Student: The target is a flavodoxin-like domain-containing protein from Caproicibacterium, possibly just one domain of it: MNIKILYMSKKNTKKVAEAMAQTLGVPAQRIEDADLLQKTKLLFLGFGIYGGNPPQKLNDFLAKLKPENIQNIVLFTTSARGKDQTAPVREKLQAQGLNVAEKTFSGKGRFLFMNSKEPGRETLEAAQRFASETVKQEQKRP

The starting binder is an antibody Fv, with heavy (HC) and light (LC) chains each numbered sequentially: VH: EVQLVESGGGLVQPGGSLRLSCAASGFTISDYVMHWVRQAPGKGLEWVGALFLNGEIVYNSNLKSRFTISRDTSKNTVYLQMNSLRAEDTAVYYCARRTALLPDKYSDYWGQGTLVTVSS VL: DIQMTQSPSSLSASVGDRVTITCRASESVYYLLSWYQQKPGKAPKLLIYNADKLQSGVPSRFSGSGSGTDFTLTISSLQPEDFATYYCKQDFSSPGTFGQGTKVEIK

Structure prediction before any mutation:
Amino acid sequence: MNIKILYMSKKNTKKVAEAMAQTLGVPAQRIEDADLLQKTKLLFLGFGIYGGNPPQKLNDFLAKLKPENIQNIVLFTTSARGKDQTAPVREKLQAQGLNVAEKTFSGKGRFLFMNSKEPGRETLEAAQRFASETVKQEQKRP
Amino acid sequence: EVQLVESGGGLVQPGGSLRLSCAASGFTISDYVMHWVRQAPGKGLEWVGALFLNGEIVYNSNLKSRFTISRDTSKNTVYLQMNSLRAEDTAVYYCARRTALLPDKYSDYWGQGTLVTVSS
Amino acid sequence: DIQMTQSPSSLSASVGDRVTITCRASESVYYLLSWYQQKPGKAPKLLIYNADKLQSGVPSRFSGSGSGTDFTLTISSLQPEDFATYYCKQDFSSPGTFGQGTKVEIK
Repeated sequence: MNIKILYMSKKNTKKVAEAMAQTLGVPAQRIEDADLLQKTKLLFLGFGIYGGNPPQKLNDFLAKLKPENIQNIVLFTTSARGKDQTAPVREKLQAQGLNVAEKTFSGKGRFLFMNSKEPGRETLEAAQRFASETVKQEQKRP
Repeated sequence: EVQLVESGGGLVQPGGSLRLSCAASGFTISDYVMHWVRQAPGKGLEWVGALFLNGEIVYNSNLKSRFTISRDTSKNTVYLQMNSLRAEDTAVYYCARRTALLPDKYSDYWGQGTLVTVSS
Repeated sequence: DIQMTQSPSSLSASVGDRVTITCRASESVYYLLSWYQQKPGKAPKLLIYNADKLQSGVPSRFSGSGSGTDFTLTISSLQPEDFATYYCKQDFSSPGTFGQGTKVEIK
């Protein structure tokens, strides 16, 4: 199975991506370093969004993703409260004809005066379990 | 039964090249992370690089310009191409596999190593 | 690259002693740290992964602890077969990196 893990970093999302990478046996890469021509069965795409619309850098990257090269996308994020903030990105990807998995990973991260020790071990282990389970489910798809 | 057998080591002059092979049996190399690790005589372990499940390769930054990792899935073999060899490249070179896709089961398996001696 | 520094570089101990070895990372590797044992002429053997999880088949006298930048390998009662060199390795960031090793010798 050809798996990629990409992130547009803040520090918190990079940590989650690297923990997933250790478990999945693929490297975590920044979106600017990705080879988008490589056929990918499952793309884990991570980012942090606060206050609404995705940044232009993320939007420019999303526009490069093509359904002929990527079979399924799984989103992951970090936020101060651990809330899922993926909807604008999901909508943009779906409008481009990409398949985006319904389940996402949303973890707590350090943000100013909140969660000074996040993402901690419990959050990173949960991300690793989520990533492994996601791959296992993708292997079962007809 | 799982086996990793490194070969291709030997004596080479400075500036020369060698290609090491790591022949695997009992498992499929594309299902695991494959590493090269070296150990100079009397010294510690040094990571050379890894070939990941998705075909991506990450190298020790000090070796990247001279060393290339590749695989041939039809032969179930990983290679280490070493160019512009120097005396400090003298080491036993190990091939190892590491589990992937399993968050609660992390294990590896190492070959016996092959000795590379870079000397005049 | 994340640098891993082990202490001590070597130690002498007797059978039955409690031995501790430390490993410090130049930046946080969280819990993604492994410990290896190597005997002369042999390939390294994994003892501990994810800082504190014992690999299958490894005796329970081995244990690991720590998180972030500071990690410890403990051998609760040293046995004759435990005289070896021990390495930590961070598994968090590529490229993976080893500590310089700690040689445990018979007193």

Where does it sit?

Tutor: The HC meets the end of the target helix carrying Gln22 and Thr23, the following loop from Gly25 to Pro27, and strand residues Ile3 and Lys4. The LC lies earlier along that helix, around Lys15 and Glu18. Both chains reach another target helix, which carries Arg121 and Ser132. All structures and binding outcomes here are computed, with no measurements behind them.

Student: Would HC L102T with LC F92Y help or hurt the interaction?

Tutor: Help, the predictions say, so this becomes the working design, against which the next candidate is compared. HC Thr102 only grazes target Thr23 and Ser132, as leucine does. LC Tyr92 keeps phenylalanine's place against target Lys15 and Glu18. Its hydroxyl may suit that charged surface, but the contacts explain little, and neither substitution can be credited alone.

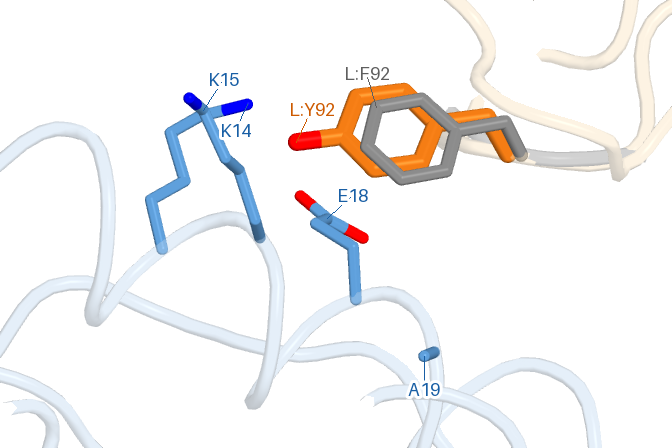
LC F92Y beside target Lys14, Lys15 and Glu18, with the old side chain gray, the new one orange and target residues blue. Dashes in these pictures mark polar contacts in a single prediction; only those that persist from model to model count as bonds in the text.

Student: Hypothetically, would HC L101G make binding worse or better?

Tutor: Neither, as modelled, so leucine stays. Glycine gives up the side-chain contacts with target Leu24 and Val135 but keeps the backbone hydrogen bonds to Thr23 and Ser132. That suggests the backbone does much of the work at this CDR-H3 position.

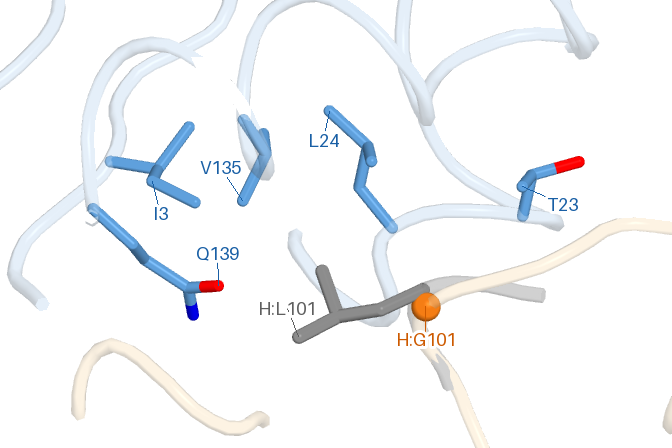
HC L101G with target Thr23, Leu24 and Val135.

Student: How does HC E56D compare with the working design?

Tutor: Its predicted affinity is a close match, and glutamate is retained. The shorter aspartate in CDR-H2 still forms the salt bridge with target Lys4 and touches Pro27. Either acid seems able to reach.

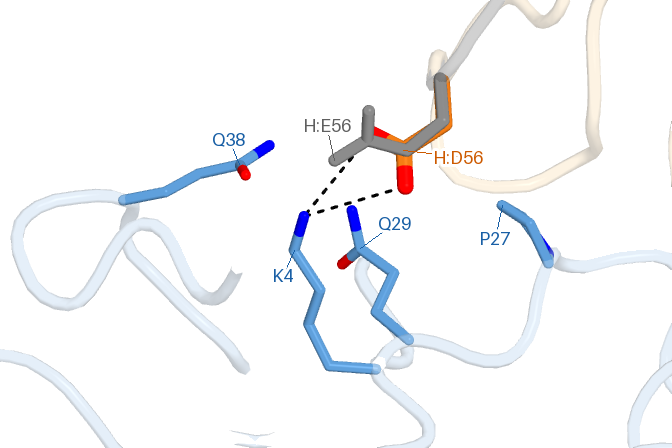
HC E56D with target Lys4, Pro27 and Gln29.

Student: Would HC F52L together with HC R98H help or hurt?

Tutor: They are predicted to hurt, so both are dropped. HC Phe52 covers target Gly25, Val26 and Pro27, whereas leucine misses Gly25. HC Arg98 hydrogen-bonds to the backbone of target Gln22, while the shorter histidine finds no steady partner. The HC bonds to target Ile3 and Lys4 also vanish. Either substitution could be responsible.

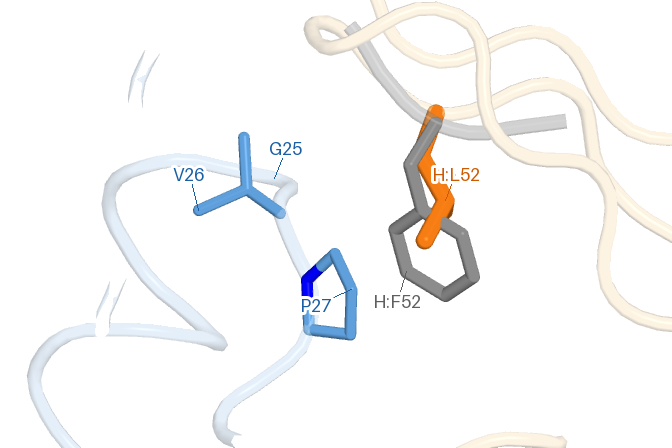
HC F52L with target Gly25, Val26 and Pro27.

Student: Would HC L101Y make the binder worse or better?

Tutor: Worse, by prediction, and leucine remains. Tyrosine keeps leucine's contacts and adds target Ile3, but nearby HC Pro103 loses target Gln128, Arg129 and Ser132. Since glycine is tolerated, I infer that filling this spot gains little, and a large ring may displace the rest of the loop.

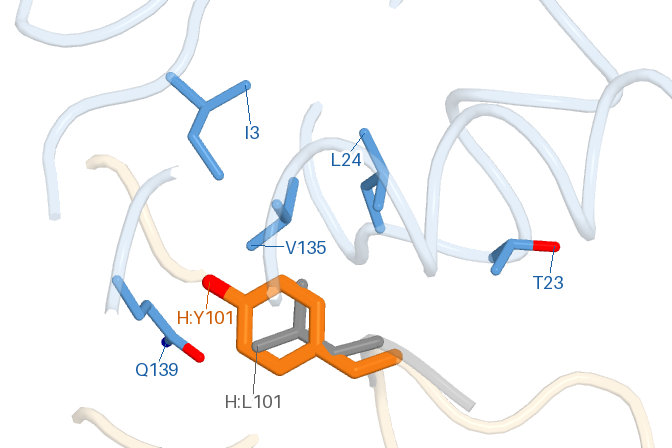
HC L101Y with target Ile3, Leu24 and Val135.

Student: How does LC K53H compare in affinity?

Tutor: It is expected to be about level, so the working design is unchanged. LC Lys53 in CDR-L2 puts a positive charge near target Arg121, and the mostly neutral histidine just brushes that residue. Removing the repulsion sounds useful, but it may be weak to begin with.

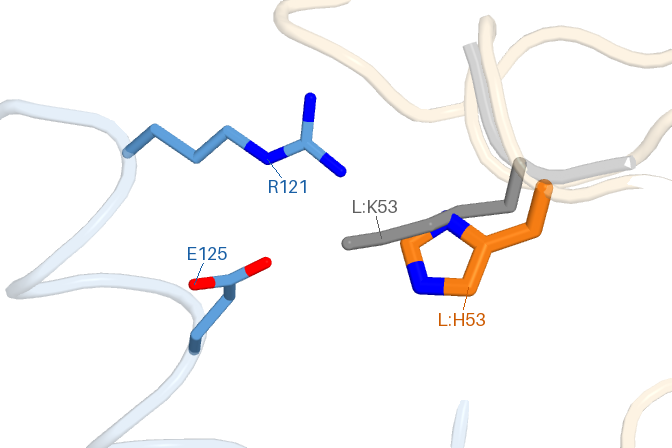
LC K53H with target Arg121 and Glu125.

Student: Would HC N54M with LC N50Y help or hurt?

Tutor: Hurt badly, in the predictions, and neither is kept. HC Asn54 hydrogen-bonds to the backbone of target Ile3 and touches Val26, while the LC Asn50 backbone bonds to target Arg121. The candidate has no reliable modelled placement, so its contacts are unknown. Methionine lacks asparagine's hydrogen-bonding amide and tyrosine adds bulk, but their effects cannot be separated.

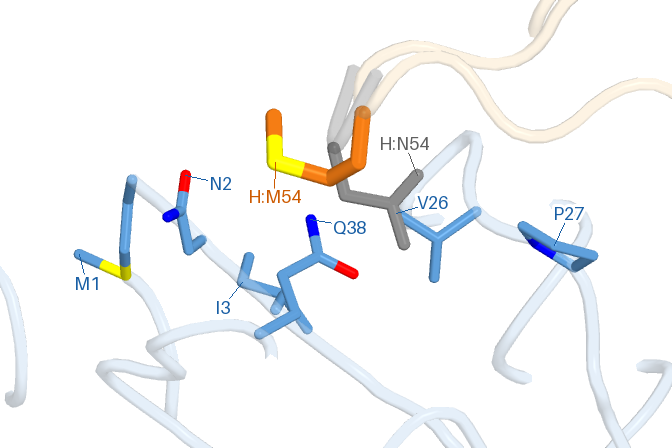
HC N54M with target Asn2, Ile3 and Val26.

Student: Would LC Y30V make binding worse or better?

Tutor: Better, as computed, and it joins the working design. In CDR-L1, valine touches target Lys15 and Leu124 just as tyrosine does. A compact hydrophobic group may fit between them more easily, though the contacts themselves do not account for the gain.

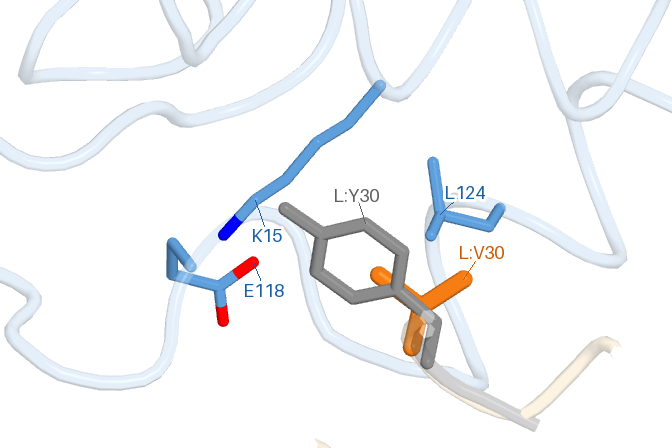
LC Y30V with target Lys15, Glu118 and Leu124.

Student: How does HC L53D with LC Y31T measure up?

Tutor: Its predicted binding falls far short, so both are discarded. HC Leu53 rests against target Gly25, with a hydrogen bond between their backbones. LC Tyr31 lies along target Arg121, Leu124 and Glu125, hydrogen-bonding to Gln128 and the Glu125 backbone. No trustworthy complex emerges for the candidate. Putting a charge against the loop could be costly, as could losing the ring's reach.

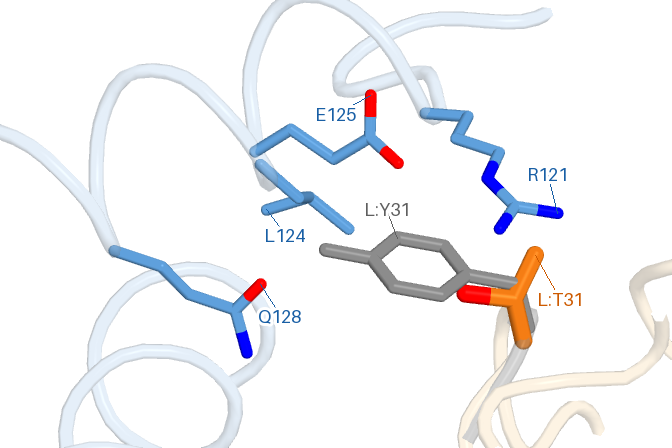
LC Y31T, laid onto the earlier design's pose, with target Arg121, Leu124, Glu125 and Gln128.

Student: Would LC S28Y plus LC Y92S help or hurt?

Tutor: Neither, really, in the model, and they are not carried forward. LC Ser92 trades the ring's contacts with target Lys15 and Glu18 for a hydrogen bond to Lys15. LC Ser28 hardly reaches the target, whereas Tyr28 lies against Lys117 and Glu118 and bonds to Lys15 through its backbone. Gains and losses may cancel.

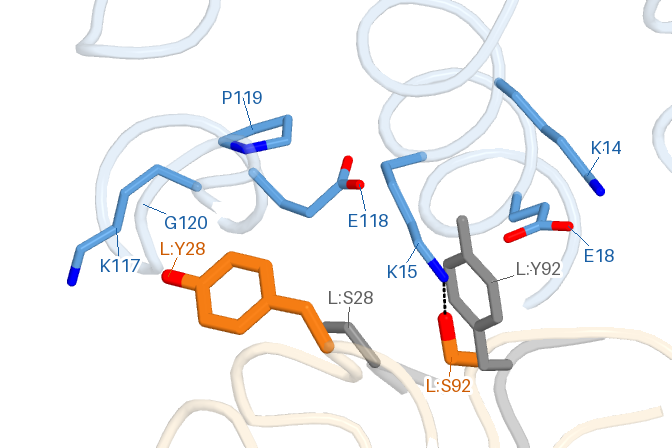
LC Y92S and LC S28Y with target Lys15, Glu18, Lys117 and Glu118.

Student: Would HC L53I with LC G96H be worse or better?

Tutor: The prediction is better, and both enter the working design. HC Ile53 keeps the backbone bond to target Gly25 but shifts its side-chain contact from Gly25 to the hydrophobic Val26. LC position 96 has no steady target contact with either residue. Elsewhere, HC Arg98 settles against target Gln22, LC Tyr31 against Gln128, and LC Ser93 bonds to Lys14. Histidine might help indirectly by shaping the loops, but neither substitution is isolated.

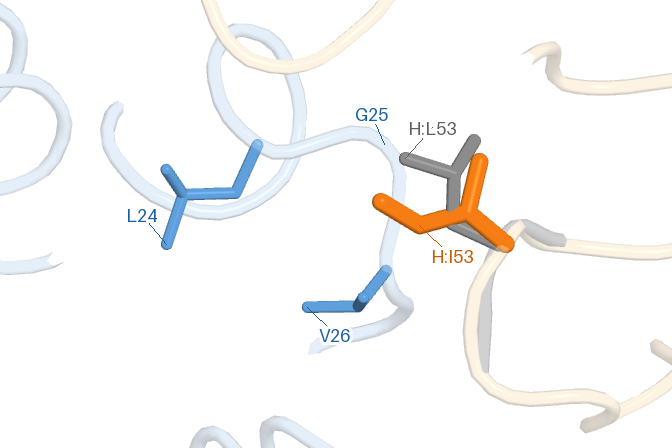
HC L53I with target Leu24, Gly25 and Val26.

Student: How does HC I53V with HC N54D compare?

Tutor: Far below the working design in predicted affinity, so neither stays. HC Val53 keeps its backbone bond but touches target Gly25 instead of Val26. HC Asp54 still meets Val26 but loses the bond to the Ile3 backbone, plausibly because aspartate's side chain cannot donate a hydrogen bond. HC Arg98 also lets go of target Gln22. Both candidates replacing Asn54 fare badly, although each has another substitution.

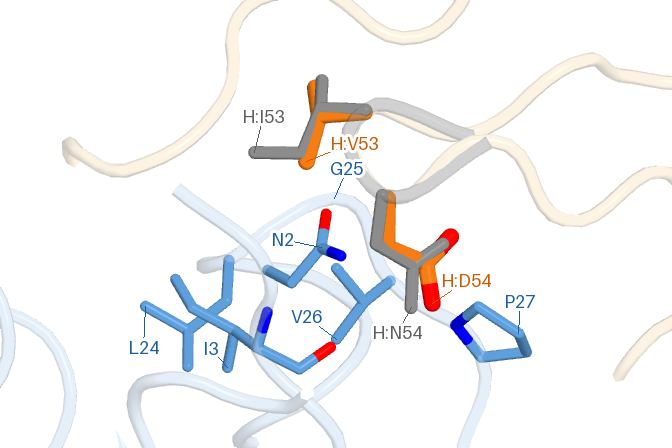
HC N54D and HC I53V with target Ile3, Gly25 and Val26.

Student: Would HC E56K with HC P103S help or hurt?

Tutor: They are expected to hurt and are set aside. HC Lys56 still touches target Pro27 but loses glutamate's salt bridge to Lys4 and hydrogen bond to Gln29. HC Pro103 nestles against target Thr23, Gln128, Arg129 and Ser132, whereas serine merely skims Lys136. Both the charge reversal and the loss of proline's rigid ring are plausible causes.

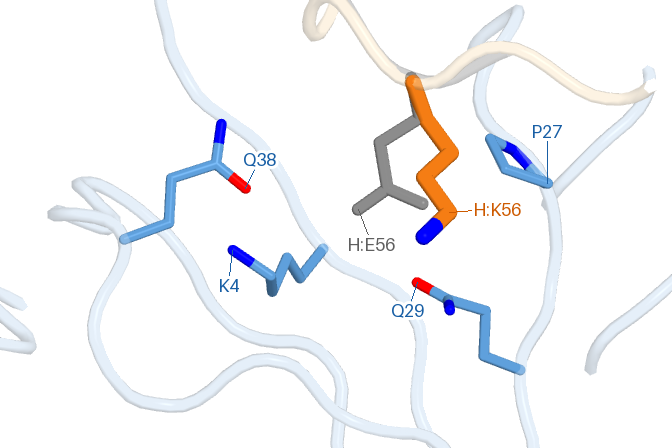
HC E56K with target Lys4, Pro27 and Gln29.

Student: Would LC N50V with LC Y92R be worse or better?

Tutor: Worse, as modelled, so the working design stands. LC Val50 keeps the backbone bond to target Arg121 but loses the hydrogen bond that asparagine now makes to Gln22. LC Tyr92 lies against target Lys14, Lys15 and Glu18. Arginine gains a salt bridge to Glu18 but brings positive charge near both lysines, which may offset it. The blame cannot be divided between the substitutions.

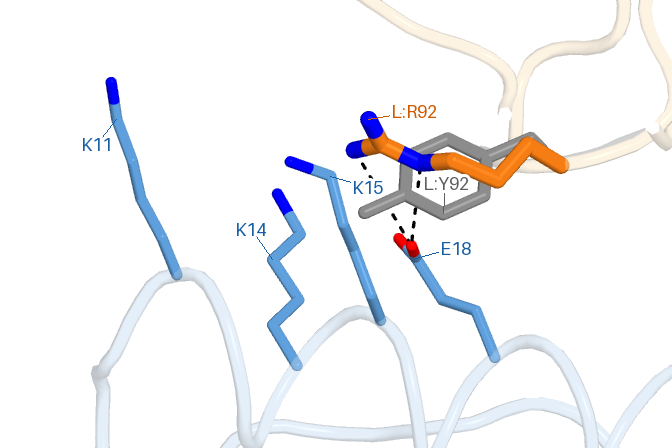
LC Y92R with target Lys14, Lys15 and Glu18.

Student: How does LC L32E compare?

Tutor: Its computed binding is far weaker, and leucine stays. Both side chains touch target Gln22, but with glutamate, HC Ile53 loses target Val26, HC Leu101 loses Leu24 and HC Pro103 loses Thr23. A charge without a partner may be costly here, unsettling the wider interface.

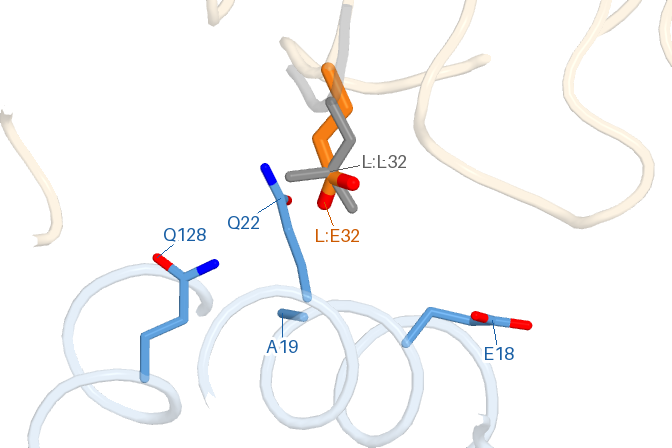
LC L32E with target Glu18, Ala19 and Gln22.

Student: Would LC L32Y help or hurt?

Tutor: Hurt, the predictions say, so it is not adopted. Tyrosine also touches target Gln22, and the LC Asp91 backbone gains a bond to that residue. However, HC Arg98 loses Gln22 and HC Ile53 loses Val26. Taken with glutamate, this suggests a spot suited to a medium-sized nonpolar side chain.

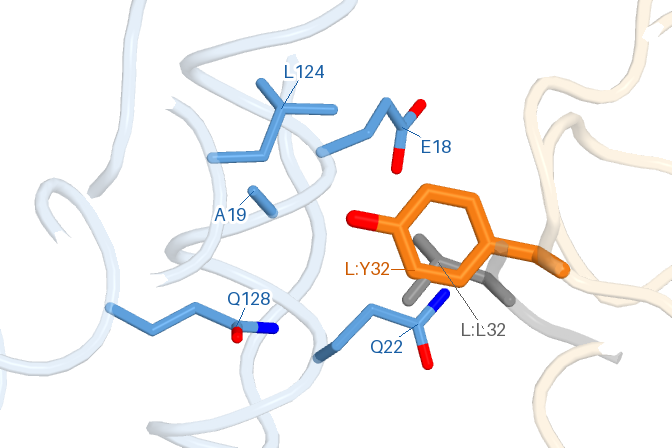
LC L32Y with target Ala19, Gln22 and Leu124.

Student: Which design comes out best overall?

Tutor: The one carrying HC L53I and L102T with LC Y30V, F92Y and G96H. Its predicted binding is far better than the starting design's, and its interface is modelled with confidence.

Its sequence is: VH: EVQLVESGGGLVQPGGSLRLSCAASGFTISDYVMHWVRQAPGKGLEWVGALFINGEIVYNSNLKSRFTISRDTSKNTVYLQMNSLRAEDTAVYYCARRTALTPDKYSDYWGQGTLVTVSS VL: DIQMTQSPSSLSASVGDRVTITCRASESVVYLLSWYQQKPGKAPKLLIYNADKLQSGVPSRFSGSGSGTDFTLTISSLQPEDFATYYCKQDYSSPHTFGQGTKVEIK

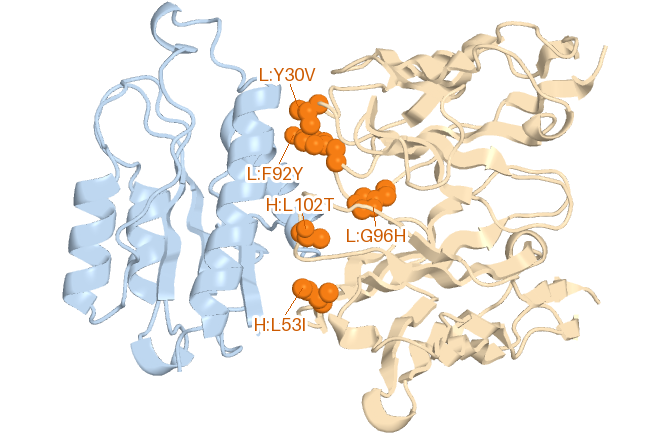
The whole final complex, with the target pale blue, the binder pale orange and side chains that differ from the start as orange spheres.

Student: So what does this target want from a binder?

Tutor: Along the target's loop and strand, the predictions favor an aromatic HC Phe52, a hydrophobic HC Ile53, a hydrogen-bond donor like HC Asn54 facing Ile3, and an acid at HC 56 facing Lys4. Around target Gln22 they favor the long reach of HC Arg98, the amide of LC Asn50 and a nonpolar LC Leu32. The helix running from target Arg121 is held by LC Tyr31, the LC Asp52 salt bridge, HC Pro103 and the HC 101 backbone. Near target Lys15, they favor compact LC Val30 and an uncharged residue such as LC Tyr92.

The clearest things to avoid are an acid or a large ring at LC 32, and tyrosine at HC 101. Acids at HC 53 or 54 and positive charge at HC 56 or LC 92 also look unfavorable, though that evidence, like much of the support for individual positions, comes from paired substitutions.